The target is an ECF-subfamily RNA polymerase sigma-70 factor from Micrococcales, possibly a single domain of it.

Target sequence: MPLDEDVVAAIYRDHGAALKRFVLSASRDPQLADDVVQETVLRVWQQAPQITGSLRSYLFRTARNIMIDNYRKAQRRPQETGDREVPDPTDGAGAAGRIDDLLNKVLMEEALLRLSAEHRDVLVALHYRRCTVQEAAAQLKIPSGTVKSRAFYAVRALRTILDEMGVQR

Starting minibinder: SLFSLLIDLLEAIFEGDTEKIQRIKSMLEEEARERPHDPEIRRKAKKLLEAIEEYGRDPSEEGADKLLEAVFALMSAF

This is the structural model for those sequences.
């Protein structure tokens, strides 16, 4: 029984829904989304023995690259202009930026899971719950000075994790 | 990218590096201009830029807290 089929099935089971949601949000084309997900899983499966970091981050970065390639190829196919409007060249730069923002959100969530509980709790309060420093202090039952110092070290740790995951400046 | 700039800004705020904060302001203005079709991000980016400008005129710990809160508010809109 091929081991490769079990790896592909595990990728779809563990990441498929989240990956499809990401691709749908970024591409706004349901038909393309299935194609992108399938190609992403295949490429990552071929590289699976070499992946030393987060498999999820590799999946999402690979999907990002496929979507940008697909968008560039669509801009080079004039014979489709009769069926839809020809994209403005500046729209391509905006779409890539939007895709990158969505990717960075996914990588941020992954990086938060790799923080210590103390660091993660502070960033969750400030980022996801939209707490002020004082509100976070009250919810976490720590002094506001401790909220600030933990946030400082949590952001530094988060930077290191994001750098290891390949998030570029 | 706008996200990467926000992480850089968080570090600069915690380090108290006012010169780095002002450099990031210029880059943030440029990145926000590249998003004409995302009005929530642009609105929150404008509020962040205003907080950076006010902090530059009168740096204070309370102003730094406002900056930090504005960064996380913009990050929540992604």
């Amino acid at each position: 029984m091929p081991l490769d089929e079990d790896v592909v099935a595990a990728i779809y089971r563990d990441h498929g829904a989240a990956l499809k949601r990401f691709v749908l949000s970024a591409s706004r084309d349901p038909q393309l989304a299935d194609d992108v997900v399938q190609e992403t899983v295949l490429r990552v499966w071929q590289q699976a023995p070499q992946i030393t970091g987060s498999l999820r981050s590799y999946l999402f970065r690979t999907a990002r690259n496929i979507m940008i390639d697909n968008y560039r190829k669509a801009q080079r196919r004039p014979q489709e202009t009769g069926d839809r409007e020809v994209p403005d060249p500046t729209d391509g730069a905006g779409a890539a930026g939007r895709i990158d923002d969505l990717l960075n959100k996914v990588l941020m969530e992954e990086a938060l899971l790799r923080l210590s509980a103390e660091h993660r709790d502070v960033l969750v309060a400030l980022h996801y719950r939209r707490c002020t420093v004082q509100e976070a202090a009250a919810q976490l039952k720590i002094p506001s000075g401790t909220v600030k110092s933990r946030a400082f070290y949590a952001v530094r740790a988060l930077r290191t994790i994001l750098d290891e995951m390949g998030v570029q400046r | 990218s706008l996200f990467s700039l926000l992480i850089d800004l968080l570090e600069a705020i915690f380090e108290g590096d006012t010169e780095k904060i002002q450099r990031i302001k210029s880059m943030l203005e440029e990145e926000a201009r590249e998003r004409p079709h995302d009005p929530e991000i642009r609105r929150k980016a404008k509020k962040l830029l205003e907080a950076i400008e006010e902090y530059g005129r009168d740096p204070s710990e309370e102003g730094a807290d406002k900056l930090l809160e504005a960064v996380f508010a913009l990050m929540s809109a992604f």

All structures and binding outcomes here are computed predictions, not measurements.

## Candidate 1: positions 11 and 69

The binder changes from E to D at both position 11 (helix 1) and position 69 (helix 4). E11 lies against target R159 in a salt bridge; E69 touches target T132 and hydrogen-bonds to the V133 backbone.

Following these substitutions, predicted binding is reduced. D69 keeps both contacts, and D11 keeps the salt bridge but not the packing. Binder F14 also loses target A151. Charge is conserved, so shorter reach may be the cost.

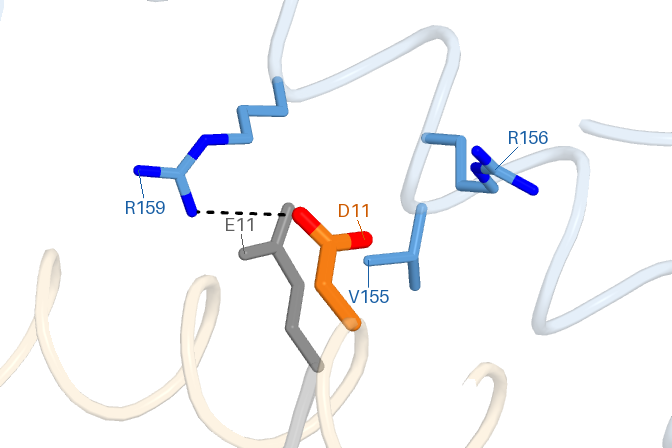
E to D at position 11 near target V155, R156 and R159, with the old side chain gray, the new orange and the target blue. The close-ups each come from a single predicted structure, whose polar contacts are dashed; the description keeps to bonds found in a majority of the models.

## Candidate 2: positions 65 and 78

The substitutions are D to T at position 65 (helix 4) and F to H at position 78, the C-terminus. D65 touches target V133 and pairs with K148, while F78 grazes K105.

Compared with the parent, the best design so far, the predicted outcome is a loss. H78 gains hydrogen bonds to target D101 and K105, but neutral T65 offers K148 only a hydrogen bond, and binder D8 loses target R169. The lost salt bridges may outweigh the gains.

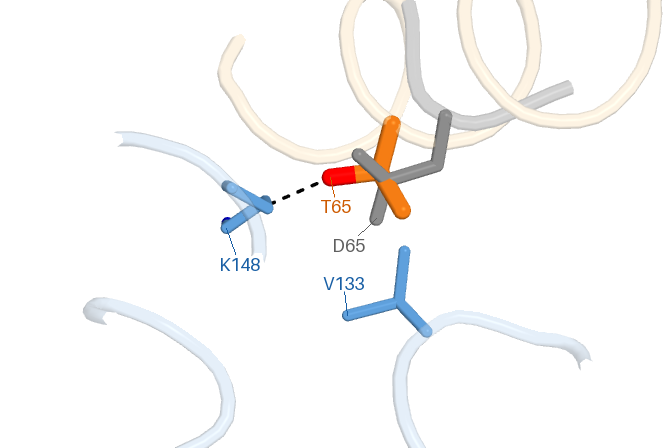
D to T at position 65, with target V133 and K148.

## Candidate 3: positions 10 and 78

Here L goes to F at position 10 (helix 1), and F to H at position 78. L10 rests on target V155, and F78 brushes K105.

Modelled in complex, this candidate seems a weaker binder. F10 spreads across target A151, F152 and V155, while H78 makes only faint contact. Binder F14 loses A151, so the new ring may be displacing a neighbor.

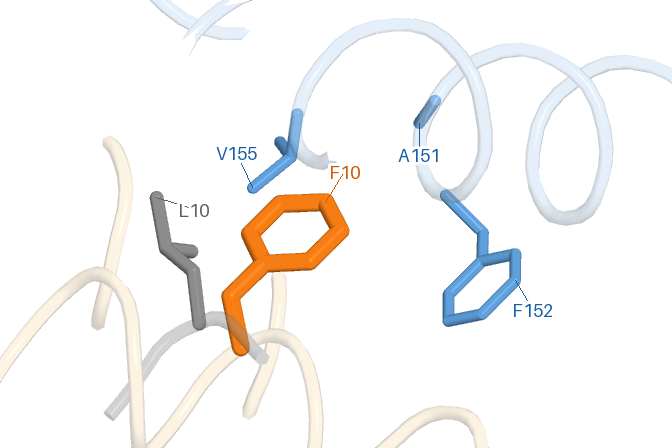
L to F at position 10, with target A151, F152 and V155.

## Candidate 4: positions 10 and 72

Next come L to Q at position 10 and F to Y at position 72 (helix 4). L10 contacts target V155; F72 sits against target L123, L126 and H127.

The call on predicted binding is unfavorable. Q10 still reaches V155, but Y72 loses L123. Both substitutions bring polar groups to largely nonpolar surfaces, which may poorly repay the cost of shedding water.

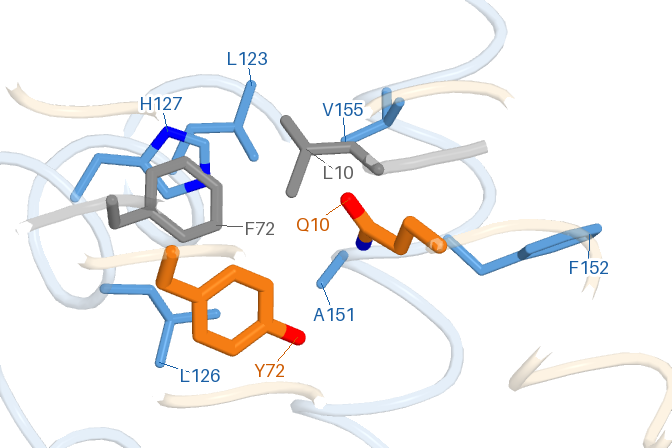
F to Y at position 72 and L to Q at position 10, with target L123, L126, H127, A151, F152 and V155.

## Candidate 5: positions 3 and 72

This candidate has F to L at position 3 (helix 1) and F to V at position 72. F3 leans on target N104 and M108, and F72 on L123, L126 and H127.

Against the parent, the computed result is worse. L3 adds target L162, but V72 misses L123 and binder M75 loses H127. Smaller side chains may fill these sites less well than rings.

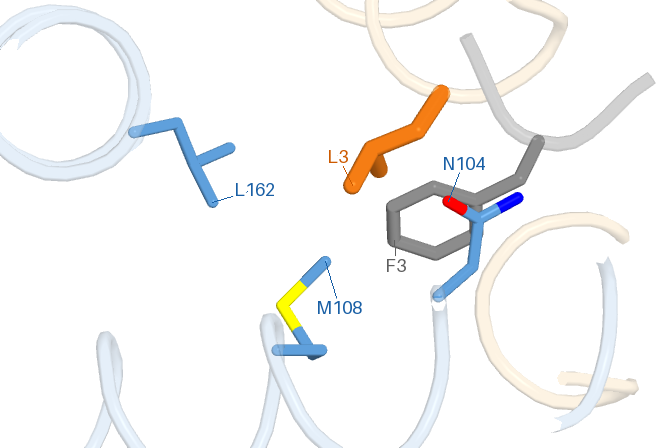
F to L at position 3, with target N104, M108 and L162.

## Candidate 6: positions 26 and 69

We now have S to E at position 26 (helix 2) and E to R at position 69. S26 has no stable target contact; E69 meets target T132 and the V133 backbone.

With these applied, binding is expected to strengthen, and this candidate becomes the parent. E26 stays off the interface and R69 only skims T132, so their own contacts do not explain the gain. The interface may settle differently: binder E11, F14 and E15 gain target R156, L126 and F152, respectively. Binder K44 is no longer near the like-charged target R130, though D65 loses its salt bridge to K148.

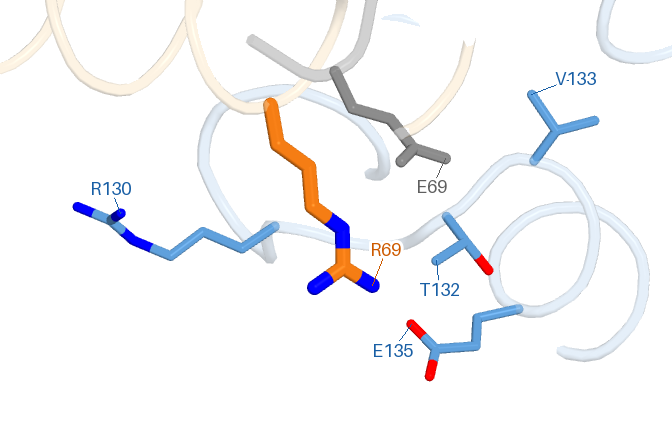
E to R at position 69, with target R130, T132, V133 and E135.

## Candidate 7: positions 4 and 35

The substitutions are S to M at position 4 (helix 1) and R to F at position 35 (a loop). S4 touches target R169 and hydrogen-bonds to the Q168 backbone; R35 pairs with target D101.

After these changes, predicted binding is enhanced, and both are carried into the new parent. M4 nestles against target L162 and V167, and F35 lies along R98. D101 now hydrogen-bonds to binder S1 and the backbone of L2 and F3. Nonpolar burial and an acid capping the start of helix 1 could both contribute.

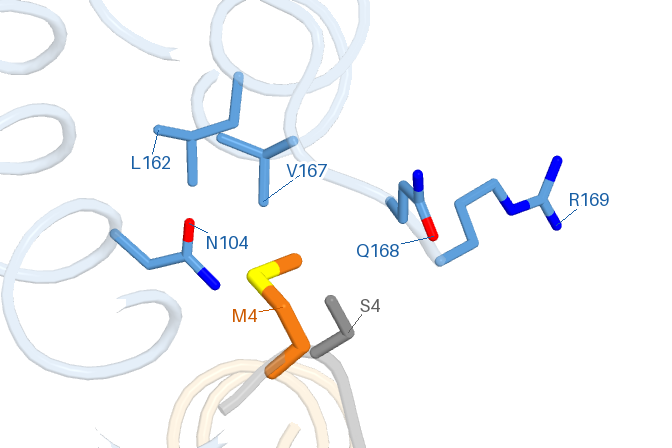
S to M at position 4, with target N104, L162, V167, Q168 and R169.

## Candidate 8: positions 3 and 72

Here F goes to Q at position 3, and F to H at position 72. F3 contacts target D101, N104, K105 and M108, while F72 covers L126 and H127.

Relative to the parent, the predicted outcome is a large loss. No reliable binding arrangement emerges, so new contacts cannot be read. Making both hydrophobic anchors polar is a plausible cause.

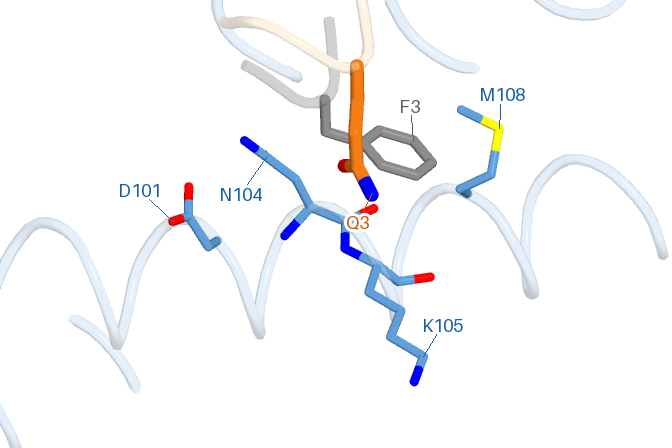
F to Q at position 3, with target D101, N104, K105 and M108.

## Candidate 9: positions 7 and 14

Helix 1 receives I to E at position 7 and F to W at position 14. I7 lightly touches target M108, V155, L158 and R159; F14 fits among L126, A151, F152 and V155.

In the modelled complex, this appears a much weaker binder. It shifts on the target: E7 pairs with R159, W14 meets K148, and binder S1 and L2 lose their hydrogen bonds to D101. The larger ring may not fit, and an acid may suit position 7's mostly nonpolar surroundings poorly.

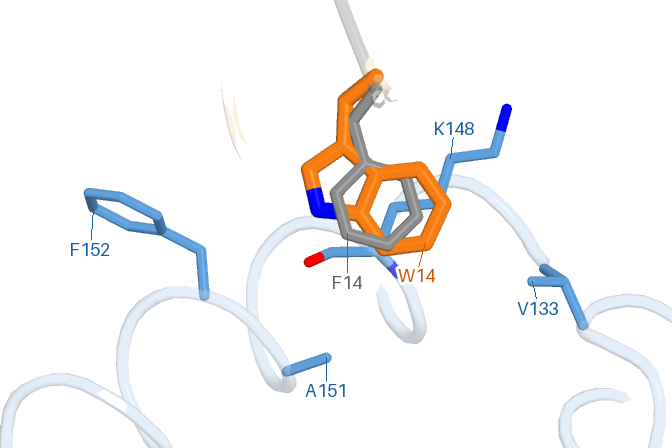
F to W at position 14, with the parent overlaid on the candidate's pose, beside target V133, K148, A151 and F152.

## Candidate 10: positions 7 and 69

Now I to E at position 7 accompanies R to M at position 69. I7 borders the patch around target V155, and R69 rests against target R130.

The predicted effect on binding is strongly unfavorable, and the binder cannot be placed with confidence. E7 is shared with the previous candidate, which casts suspicion on a charge there without isolating it.

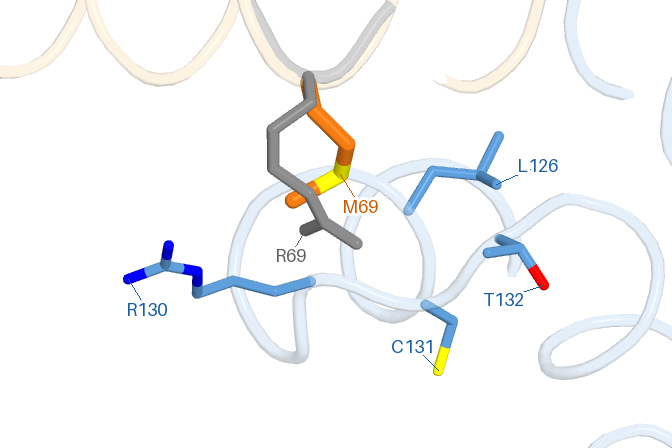
R to M at position 69, overlaid on the parent's pose, with target L126, R130, C131 and T132.

## Candidate 11: positions 35 and 65

The substitutions are F to L at position 35 and D to G at position 65. F35 contacts target R98; D65 touches T132 and hydrogen-bonds to the V133 backbone.

The computed result is worse than the parent's. Neither new residue keeps a lasting target contact. Leucine lacks a flat face for arginine to lie on, and glycine has no side chain and may loosen helix 4.

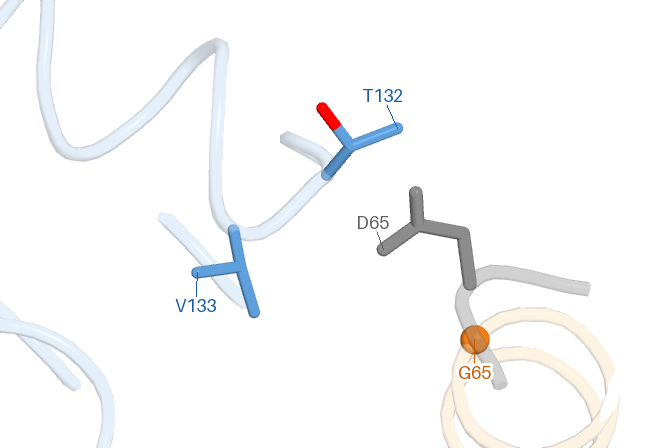
D to G at position 65, with target T132 and V133.

## Candidate 12: positions 11 and 65

This candidate has E to M at position 11 and D to K at position 65. E11 touches target F152 and bridges R156 and R159, while D65 engages T132 and V133.

With both applied, binding is expected to weaken sharply. The prediction settles on no dependable complex. Two acids vanish from a face that meets basic target residues, probably spoiling the charge match.

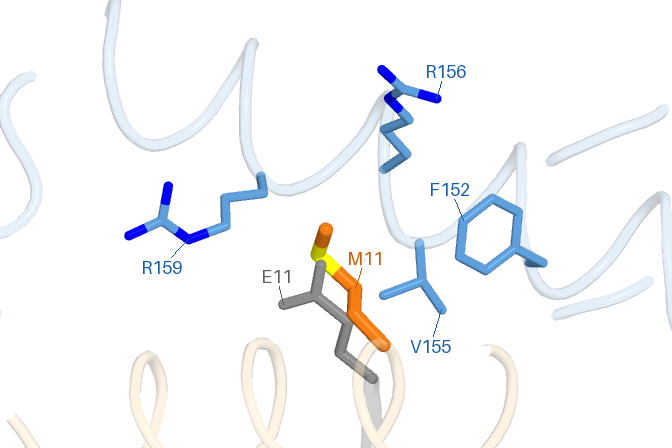
E to M at position 11, with target F152, V155, R156 and R159.

## Candidate 13: positions 7 and 64

Here I goes to V at position 7, and A to L at position 64 (helix 4). I7 grazes target M108, V155, L158 and R159; A64 has no consistent contact.

Following these substitutions, predicted binding is essentially unaltered, and the parent stays. V7 only brushes V155, L64 reaches target K148, and binder E11 loses its salt bridge to R159. Small gains and losses may cancel.

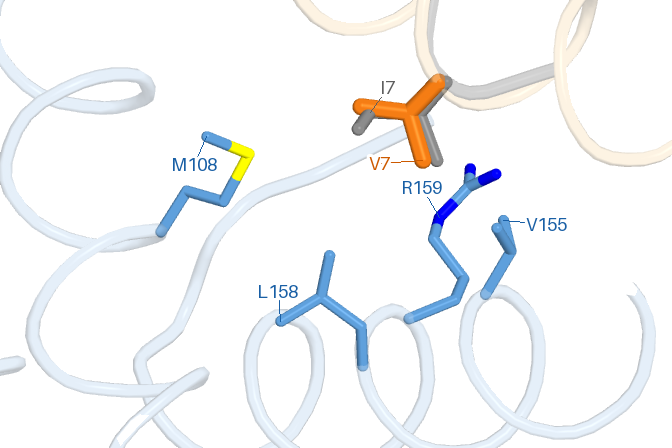
I to V at position 7, with target M108, V155, L158 and R159.

## Candidate 14: positions 3 and 72

We have F to L at position 3 and F to I at position 72. F3 sits against target D101, N104, K105 and M108, and F72 against L126 and H127.

Compared with the parent, the predicted outcome is a heavy loss, with no trustworthy placement. Both replacements are hydrophobic, suggesting that ring size or shape matters at one or both sites.

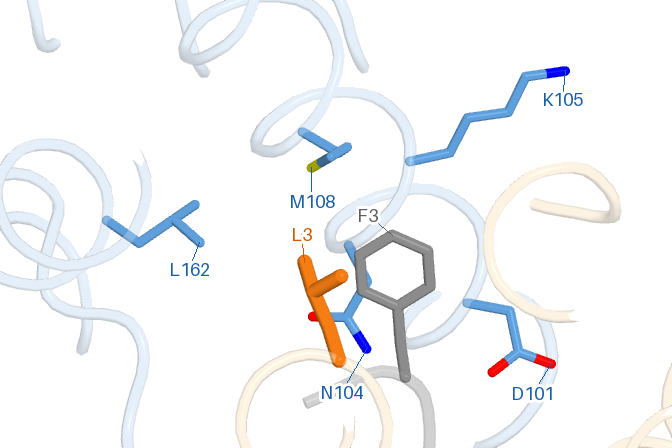
F to L at position 3, with target D101, N104, K105, M108 and L162.

## Candidate 15: positions 38 and 65

The substitutions are D to W at position 38 (a loop) and D to Y at position 65. D38 pairs with target R98; D65 contacts T132 and the V133 backbone.

Modelled with the target, this candidate looks far weaker. W38 still touches R98 and Y65 touches T132, but the salt bridge and backbone hydrogen bond are gone. Bulk apparently cannot replace these polar interactions.

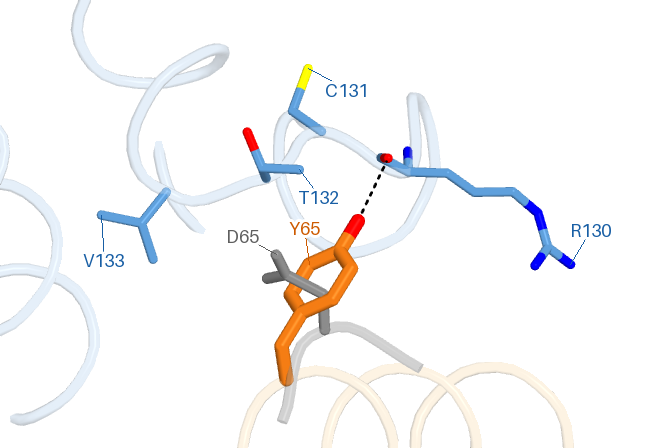
D to Y at position 65, with target R130, C131, T132 and V133.

## What the predictions favor

The best design is candidate 7, predicted with a confident interface to bind far better than the start. It carries S to M at position 4, S to E at 26, R to F at 35 and E to R at 69.

Final sequence: SLFMLLIDLLEAIFEGDTEKIQRIKEMLEEEAREFPHDPEIRRKAKKLLEAIEEYGRDPSEEGADKLLRAVFALMSAF

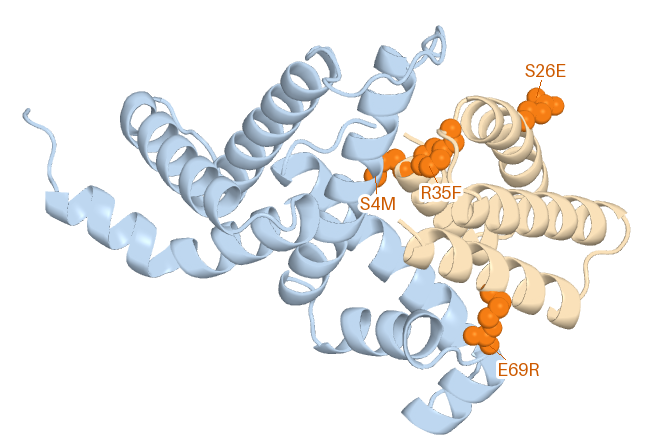
The final complex, with the target pale blue, the binder pale orange and the substituted side chains as orange spheres.

Every candidate changes two positions, so single-residue preferences remain inferences. The predictions favor phenylalanine at binder positions 3, 14 and 72, facing target M108, F152 and L126/H127, respectively. Moderate nonpolar side chains suit positions 7 and 10 near target V155, and methionine at 4 reaches L162 and V167.

Acids are favored around this core: binder D8 and E11 for target R159 and R156, D38 for R98, E61 for K148, and D65 for the V133 backbone. Binder F35 adds a ring against target R98, and the start of helix 1 hydrogen-bonds to D101. E26 and R69 help as a pair, for unclear reasons.

The predictions argue against shrinking, enlarging or adding polarity to the aromatic anchors, placing an acid at position 7, and replacing the acids at 11, 38 and 65.